Biochemist: What surface of the target does the binder cover?

Structural biologist: A mostly helical, largely hydrophobic patch on an anti-sigma factor antagonist from a Verrucomicrobiota bacterium. The binder is a nanobody. All structures and binding outcomes here are computed, and none is measured.

Biochemist: These are the sequences, numbered sequentially rather than by an antibody scheme.

Target: MQIIVKKKDPAIILSIHGHFNAGDAPEFERIFNQHLDAGERRFVLNMAELTLINSAGLCSILATAKKIKERDGNLVVCALQGEALKVFEISGFTALFSLYPTEAAALKQV

Starting nanobody: DVQLVESGGGLVQPGGSLRLSCAASESIRSYLLMAWYRQGPGEQRELVAVILRDGDTFYADSVKGRFTISRDNAKNMVYLLMSNLRPEDTAVYYCNRGIDSPWGQGTQVTVSS

Folding the sequences together gives this model.
């Protein structure tokens, strides 16, 4: 898993590349905690390059979204596609997130 | 494979309450998540609530503030406390581990005046 971070004031965009599994959860959570502690509150999670995710990855994203909300922030998700989208749909987790088809749409709503 | 047996469903009037139970055939202590799903007449199965191993809970918008998921690791039980029930809550309710887990028979909840 690789995470690319870019800033589009007032939001921060995190793009996930590759596979998100149990071994990747600590790094994902660390990066979000770092930005939360620095005062960021509006987060876009861009999934366009996410190829595969399992239960550990889903749980990690949920836990992160809750932590952000507890700090009066917001996390939105965009560009979910392919096999990762199927995992979200099969699990029903699409109902737990604010999902947008594009990064531009997500930025309007974050 | 774990067997999951749902119970506690029934007929209830609008505004009523029910507690659903999910009995697991093995220890659930190590499960990363447990969830409740429901399937209404002619509808696809939808997620209702999730509880993570650390106790964090998440709910579909349609049930927030009305439903409470909980787990009892010592008894290998997962619960769904449903309050202020509405006709649109009528469904067969299932518990599950989320991904790659077999489905039980479910328990029918009917909300009708």
């Amino acid at each position: 898993m690789q995470i690319i971070v870019k800033k589009k004031d007032p939001a921060i965009i995190l793009s996930i590349h590759g596979h998100f599994n149990a071994g990747d959860a600590p790094e994902f959570e660390r990066i979000f905690n770092q930005h939360l502690d620095a005062g960021e509150r509006r987060f876009v999670l861009n999934m366009a390059e996410l190829t595969l995710i399992n239960s550990a990855g889903l749980c990690s994203i949920l836990a992160t979204a809750k932590k952000i909300k507890e700090r009066d922030g917001n996390l939105v998700v965009c560009a979910l596609q392919g096999e990762a989208l199927k995992v979200f749909e099969i699990s029903g987790f699409t109902a737990l997130f604010s999902l947008y088809p594009t990064e531009a749409a997500a930025l309007k709503q974050v | 494979d774990v067997q999951l047996v749902e119970s506690g469903g029934g007929l209830v009037q609008p505004g009523g309450s029910l507690r659903l139970s999910c009995a697991a055939s093995e220890s659930i202590r190590s499960y990363l998540l447990m969830a409740w799903y429901r399937q209404g007449p002619g509808e696809q199965r939808e997620l209702v609530a999730v509880i993570l191993r650390d106790g964090d809970t998440f709910y579909a918008d349609s049930v927030k503030g009305r439903f409470t998921i909980s787990r009892d690791n010592a008894k290998n039980m997962v619960y769904l406390l449903m309050s202020n029930l509405r006709p649109e809550d009528t469904a067969v309710y299932y518990c599950n581990r989320g991904i790659d887990s077999p489905w039980g028979q479910g328990t029918q909840v009917t909300v009708s005046s």

Taking the start as the running best, what is the verdict on D56W/Y59W/I99H: tighter, looser or the same?

Structural biologist: Much looser, by prediction. Trp56 in CDR2 lies against target Ala63 and Lys66 but forfeits the aspartate's salt bridge to that lysine. Trp59 still only grazes target Leu96, and His99 in CDR3 adds target Ile90 to its Ser91 contact. The lost charge pair may matter, but no mutation is isolated.

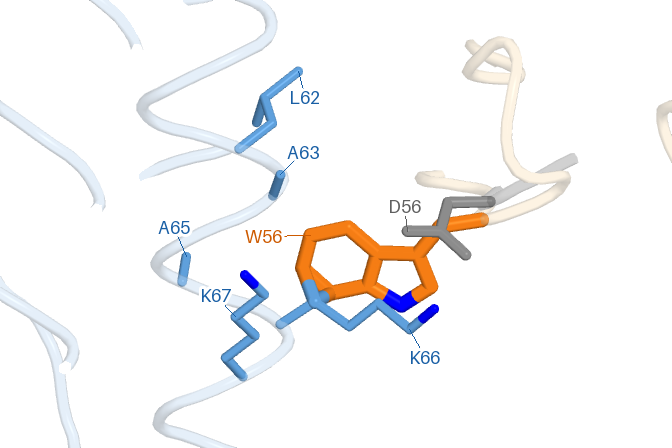
D56W near target Ala63 and Lys66, with the old side chain gray, the new one orange and target residues blue. Throughout, dashed lines are the polar contacts of just the one model drawn; a bond that most other predictions lack is treated as absent in the text.

Biochemist: Is T57S/F58I a gain-of-affinity pair?

Structural biologist: No, predicted affinity drops sharply. CDR2 position 57 hardly meets the target either way. Ile58 keeps the phenylalanine's contacts with target Leu62 and Leu96 but misses Lys66, and binder Asp56 loses its salt bridge. The ring may help hold that lysine in place.

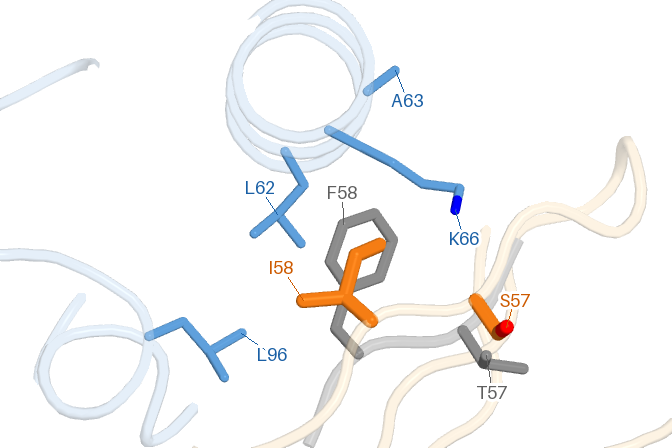
F58I and T57S with target Leu62, Lys66 and Leu96.

Biochemist: Does D56E reduce affinity?

Structural biologist: Yes, it seems to in the model. Glutamate still rests against target Lys66, but the salt bridge goes, suggesting that the longer side chain misplaces the charge. Easing a like-charge approach between binder Lys64 and target Lys69 does not compensate.

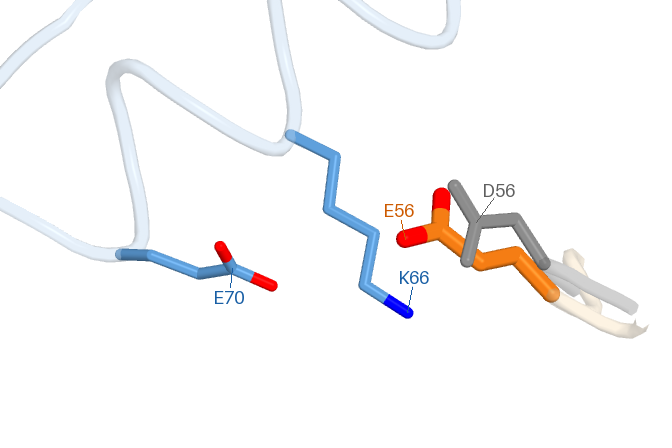
D56E with target Lys66 and Glu70.

Biochemist: Is V50W/F58W/G98T deleterious to binding?

Structural biologist: Yes, severely, in a prediction that finds no reliable pose. In the running best, CDR2's Val50 sits against target Phe93, binder Phe58 is already well surrounded, and CDR3's Gly98 skims target Ser91. Two tryptophans may overcrowd the interface, though there are no trustworthy new contacts to check.

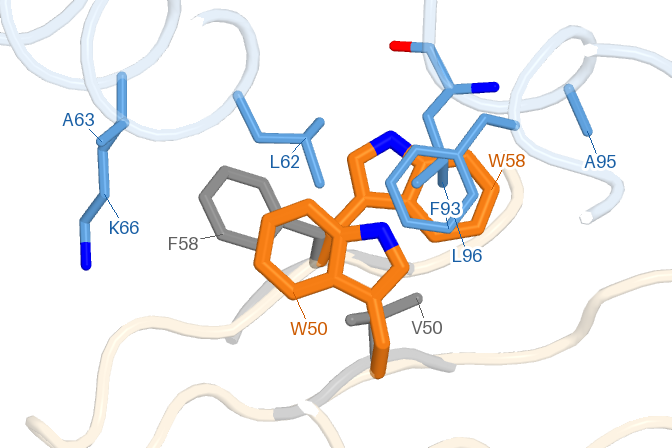
F58W and V50W laid onto the running best's pose, near target Leu62, Lys66, Phe93 and Leu96.

Biochemist: What is your verdict on V50N/L52M/I99L?

Structural biologist: Far looser in the model, with the placement uncertain. The original binder residues Val50, Leu52 and Ile99 meet target Phe93, Cys59 and Ser91, respectively. A polar asparagine beside the phenyl ring is a plausible liability, but the reshaped hydrophobic side chains could also contribute.

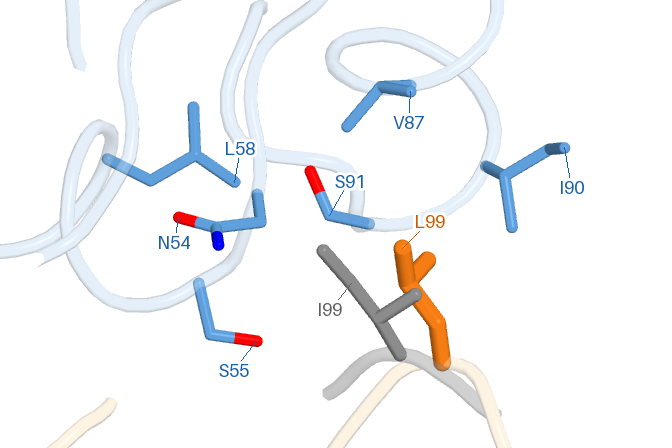
I99L laid onto the running best's pose, near target Ser55, Val87 and Ser91.

Biochemist: Does L32I bring a gain in affinity?

Structural biologist: No, it lowers predicted affinity. This CDR1 residue keeps its contact with target Ala56 and adds Cys59, so the contacts do not explain the decline.

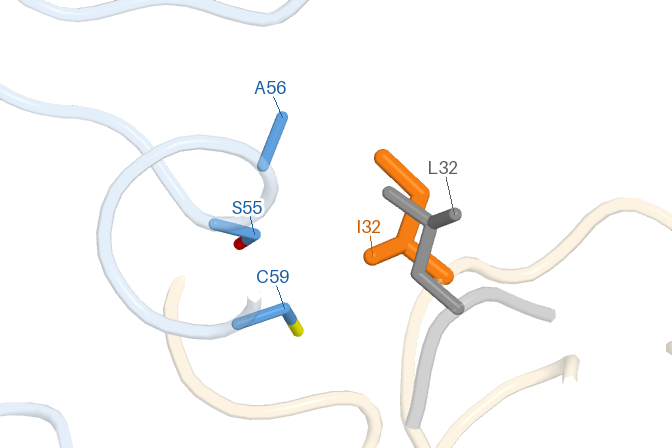
L32I with target Ser55, Ala56 and Cys59.

Biochemist: Does F58S weaken the interaction?

Structural biologist: Yes, predicted affinity falls steeply, and no dependable pose emerges. Binder Phe58 spans target Leu62, Lys66 and Leu96, and a small polar serine presumably cannot cover that surface. This single mutation points to the ring as an anchor.

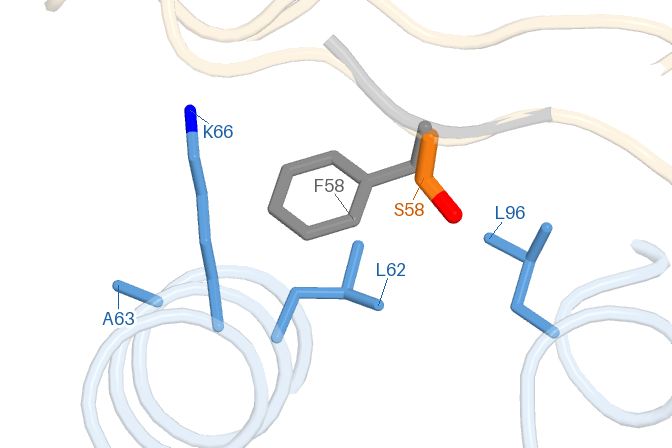
F58S laid onto the running best's pose, near target Leu62, Lys66 and Leu96.

Biochemist: Is D56N/Y59L/G98K harmful?

Structural biologist: Yes, the prediction is much worse, and the binder's position is unresolved. Asparagine removes the charge that pairs with target Lys66, while binder Tyr59 and Gly98 only brush the target to begin with. Any of the three could be responsible. The start remains the running best.

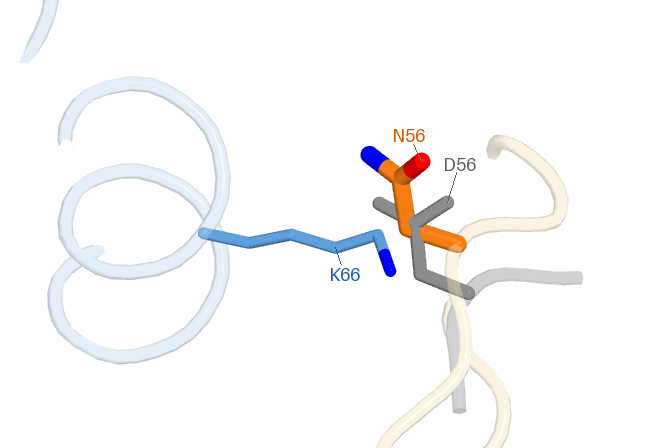
D56N with target Lys66.

Biochemist: Tighter, looser or the same with L32Y?

Structural biologist: Tighter, as modelled, and it becomes the running best. Leucine reaches only target Ala56, whereas tyrosine covers Ser55, Ala56 and Cys59. Binder Leu33, Leu52 and Ile99 also pick up target Phe93, Ala63 and Ser55, respectively. Since isoleucine reaches Cys59 without benefit, I infer that the broad ring suits these small helical residues.

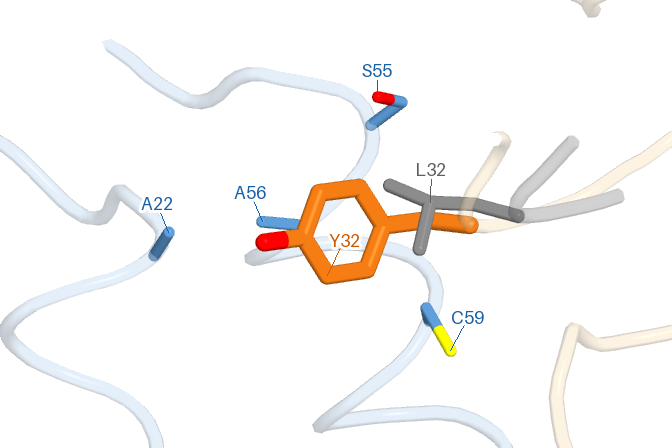
L32Y with target Ala22, Ser55, Ala56 and Cys59.

Biochemist: Does Y32P/G98D/I99P raise affinity from there?

Structural biologist: No, computed affinity declines. Pro32 touches the same target residues as tyrosine, and Asp98 just grazes target Ser55. Pro99 gives up isoleucine's contacts with target Asn54, Ser55 and Val87, lying against Ile90 and Ser91. The prolines may constrain the loops unfavorably, but their effects are not separable.

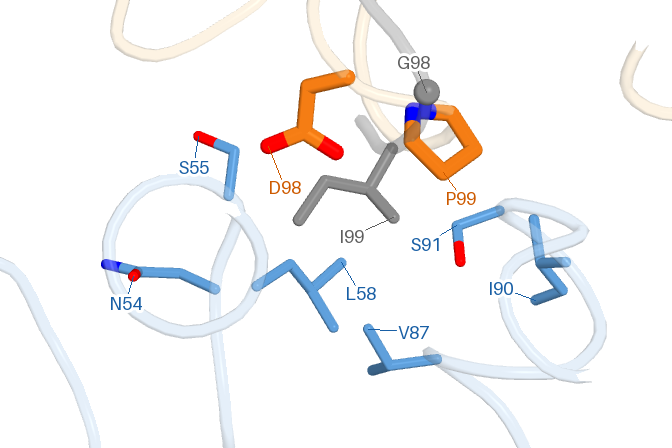
I99P and G98D with target Asn54, Ser55, Val87, Ile90 and Ser91.

Biochemist: Does R53N/D54S cost any affinity?

Structural biologist: No, predicted affinity increases, and both mutations join Tyr32 in the running best. Neither original CDR2 residue holds a steady target contact. Afterwards Asn53 brushes target Cys59 and Ser54 stays clear. Such sparse contacts leave the gain unexplained.

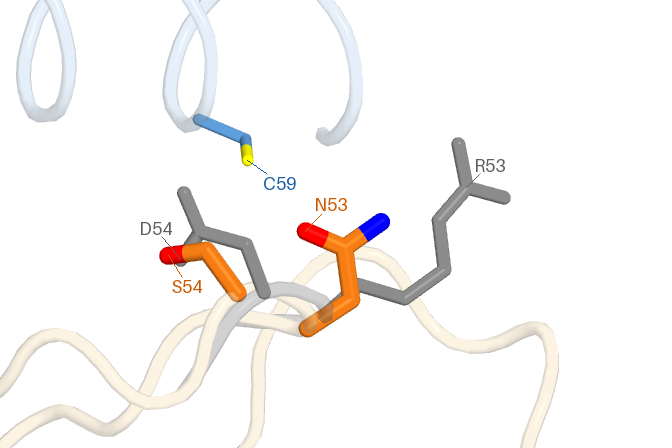
R53N and D54S with target Cys59.

Biochemist: Is L33S/D56W deleterious?

Structural biologist: Yes, strongly so by prediction, with no credible pose. Serine replaces a CDR1 leucine that lies against target Phe93, and tryptophan again removes the charge facing target Lys66. Either loss could matter.

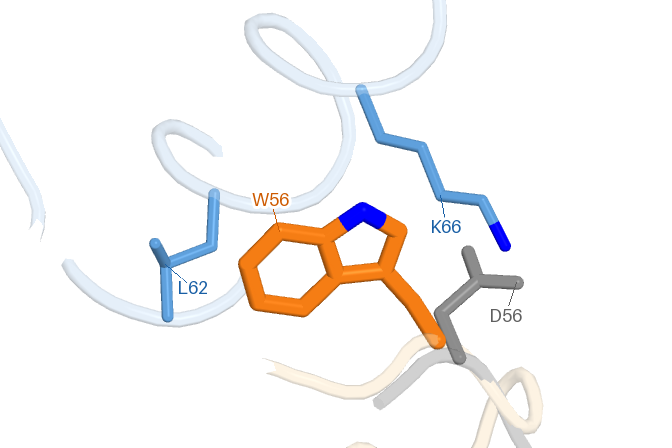
D56W laid onto the running best's pose, near target Leu62 and Lys66.

Biochemist: How would you call Y31F/L33F/G98D?

Structural biologist: Tighter in the model, so all three enter the running best. CDR1 position 31 makes no lasting target contact either way. Phe33 retains target Phe93 and adds Ser55 and Leu58. Asp98 settles against target Ser55, where glycine merely skims Ile90 and Ser91, and binder Ile99 gains a backbone hydrogen bond to Ser55. Fuller packing could explain the gain, but no single mutation can claim it, and G98D also appears in a losing variant.

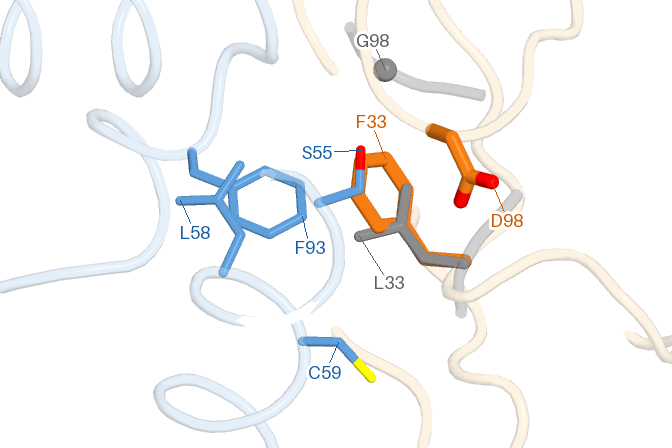
L33F and G98D with target Ser55, Leu58, Cys59 and Phe93.

Biochemist: Is F58R a gain-of-affinity substitution?

Structural biologist: No, it greatly reduces predicted affinity. Arginine keeps target Leu62 and Leu96 but, like isoleucine, loses Lys66. Its positive charge probably sits poorly among leucines and beside a lysine.

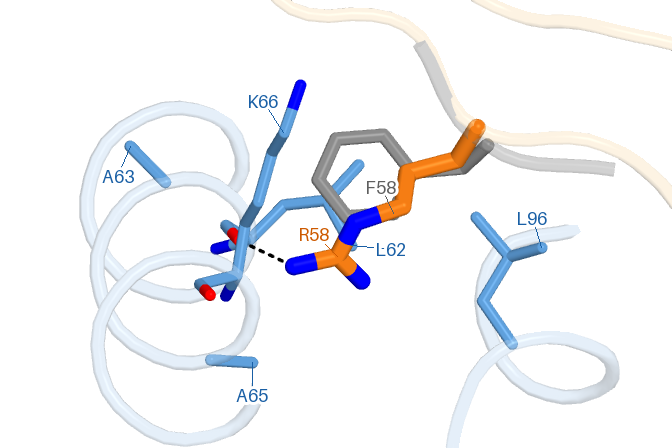
F58R with target Leu62, Lys66 and Leu96.

Biochemist: Does L52K/F58G/Y59F lower affinity?

Structural biologist: Yes, markedly in the model, which cannot place the binder with confidence. Lysine brings charge to where Leu52 meets target Cys59, Leu62 and Ala63, and glycine deletes the Phe58 ring. Those seem likelier causes than trimming binder Tyr59, which scarcely reaches target Leu96.

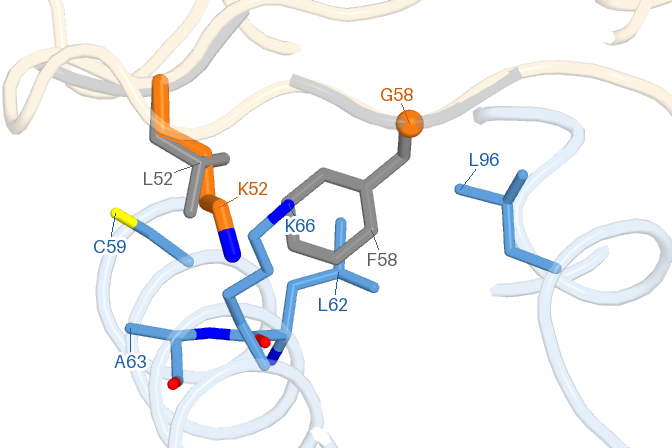
L52K and F58G laid onto the running best's pose, near target Cys59, Leu62, Ala63, Lys66 and Leu96.

Biochemist: Is L52N detrimental?

Structural biologist: Yes, predicted binding weakens. Asparagine loses target Leu62 and Ala63 and only grazes Cys59. Binder Tyr32 loses Cys59 too, while Phe33 trades target Leu58 for Cys59. Leucine's hydrophobic bulk apparently both fills this site and supports the neighboring rings.

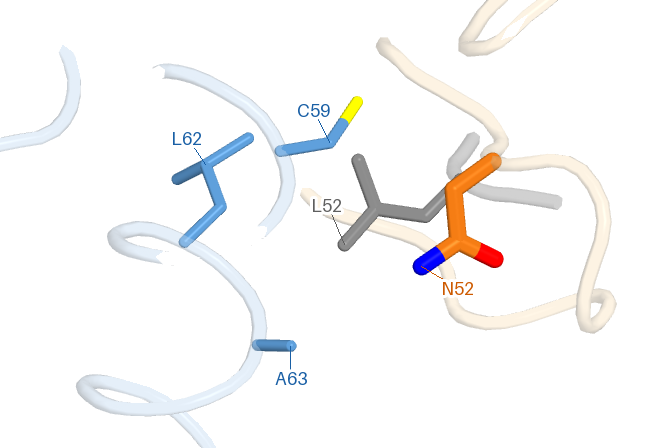
L52N with target Cys59, Leu62 and Ala63.

Biochemist: Which design is best overall?

Structural biologist: The one carrying Y31F/L32Y/L33F/R53N/D54S/G98D. It is predicted to bind far better than the start, with a confidently modelled interface.

Final nanobody: DVQLVESGGGLVQPGGSLRLSCAASESIRSFYFMAWYRQGPGEQRELVAVILNSGDTFYADSVKGRFTISRDNAKNMVYLLMSNLRPEDTAVYYCNRDIDSPWGQGTQVTVSS

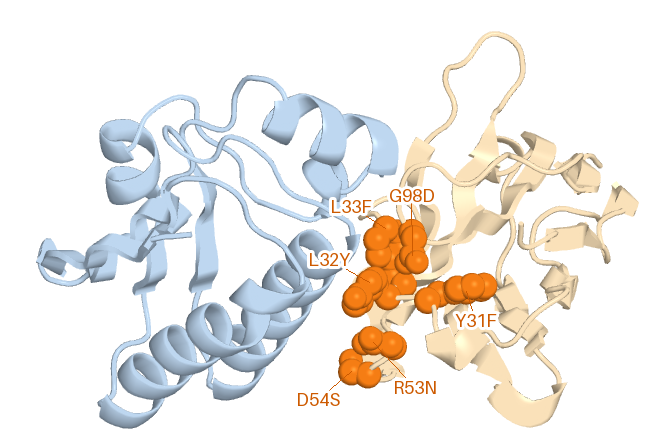
The final complex, with the target pale blue, the binder pale orange and side chains that differ from the start as orange spheres.

Biochemist: So what does this target want from a binder?

Structural biologist: The predictions favor aromatic CDR1 side chains, with Tyr32 over target Ser55, Ala56 and Cys59, and Phe33 reaching Leu58 and Phe93. In CDR2 they favor hydrophobic Leu52 against target Cys59, Leu62 and Ala63, and Phe58 across Leu62, Lys66 and Leu96. Binder Val50, against target Phe93, and Ile99, against Ser55, Leu58 and Val87, are retained, though neither is varied alone. The framework contributes unchanged, with Tyr37 hydrogen-bonding to the backbone of target Ser91 and Leu47 covering Gly92 and Leu96.

Aspartate is preferred at binder position 56, although in the final model it touches target Lys66 without a salt bridge and lies near the like-charged Glu70. The predictions argue against polar or charged side chains at binder positions 52 and 58, and every variant that replaces Phe58 fares far worse.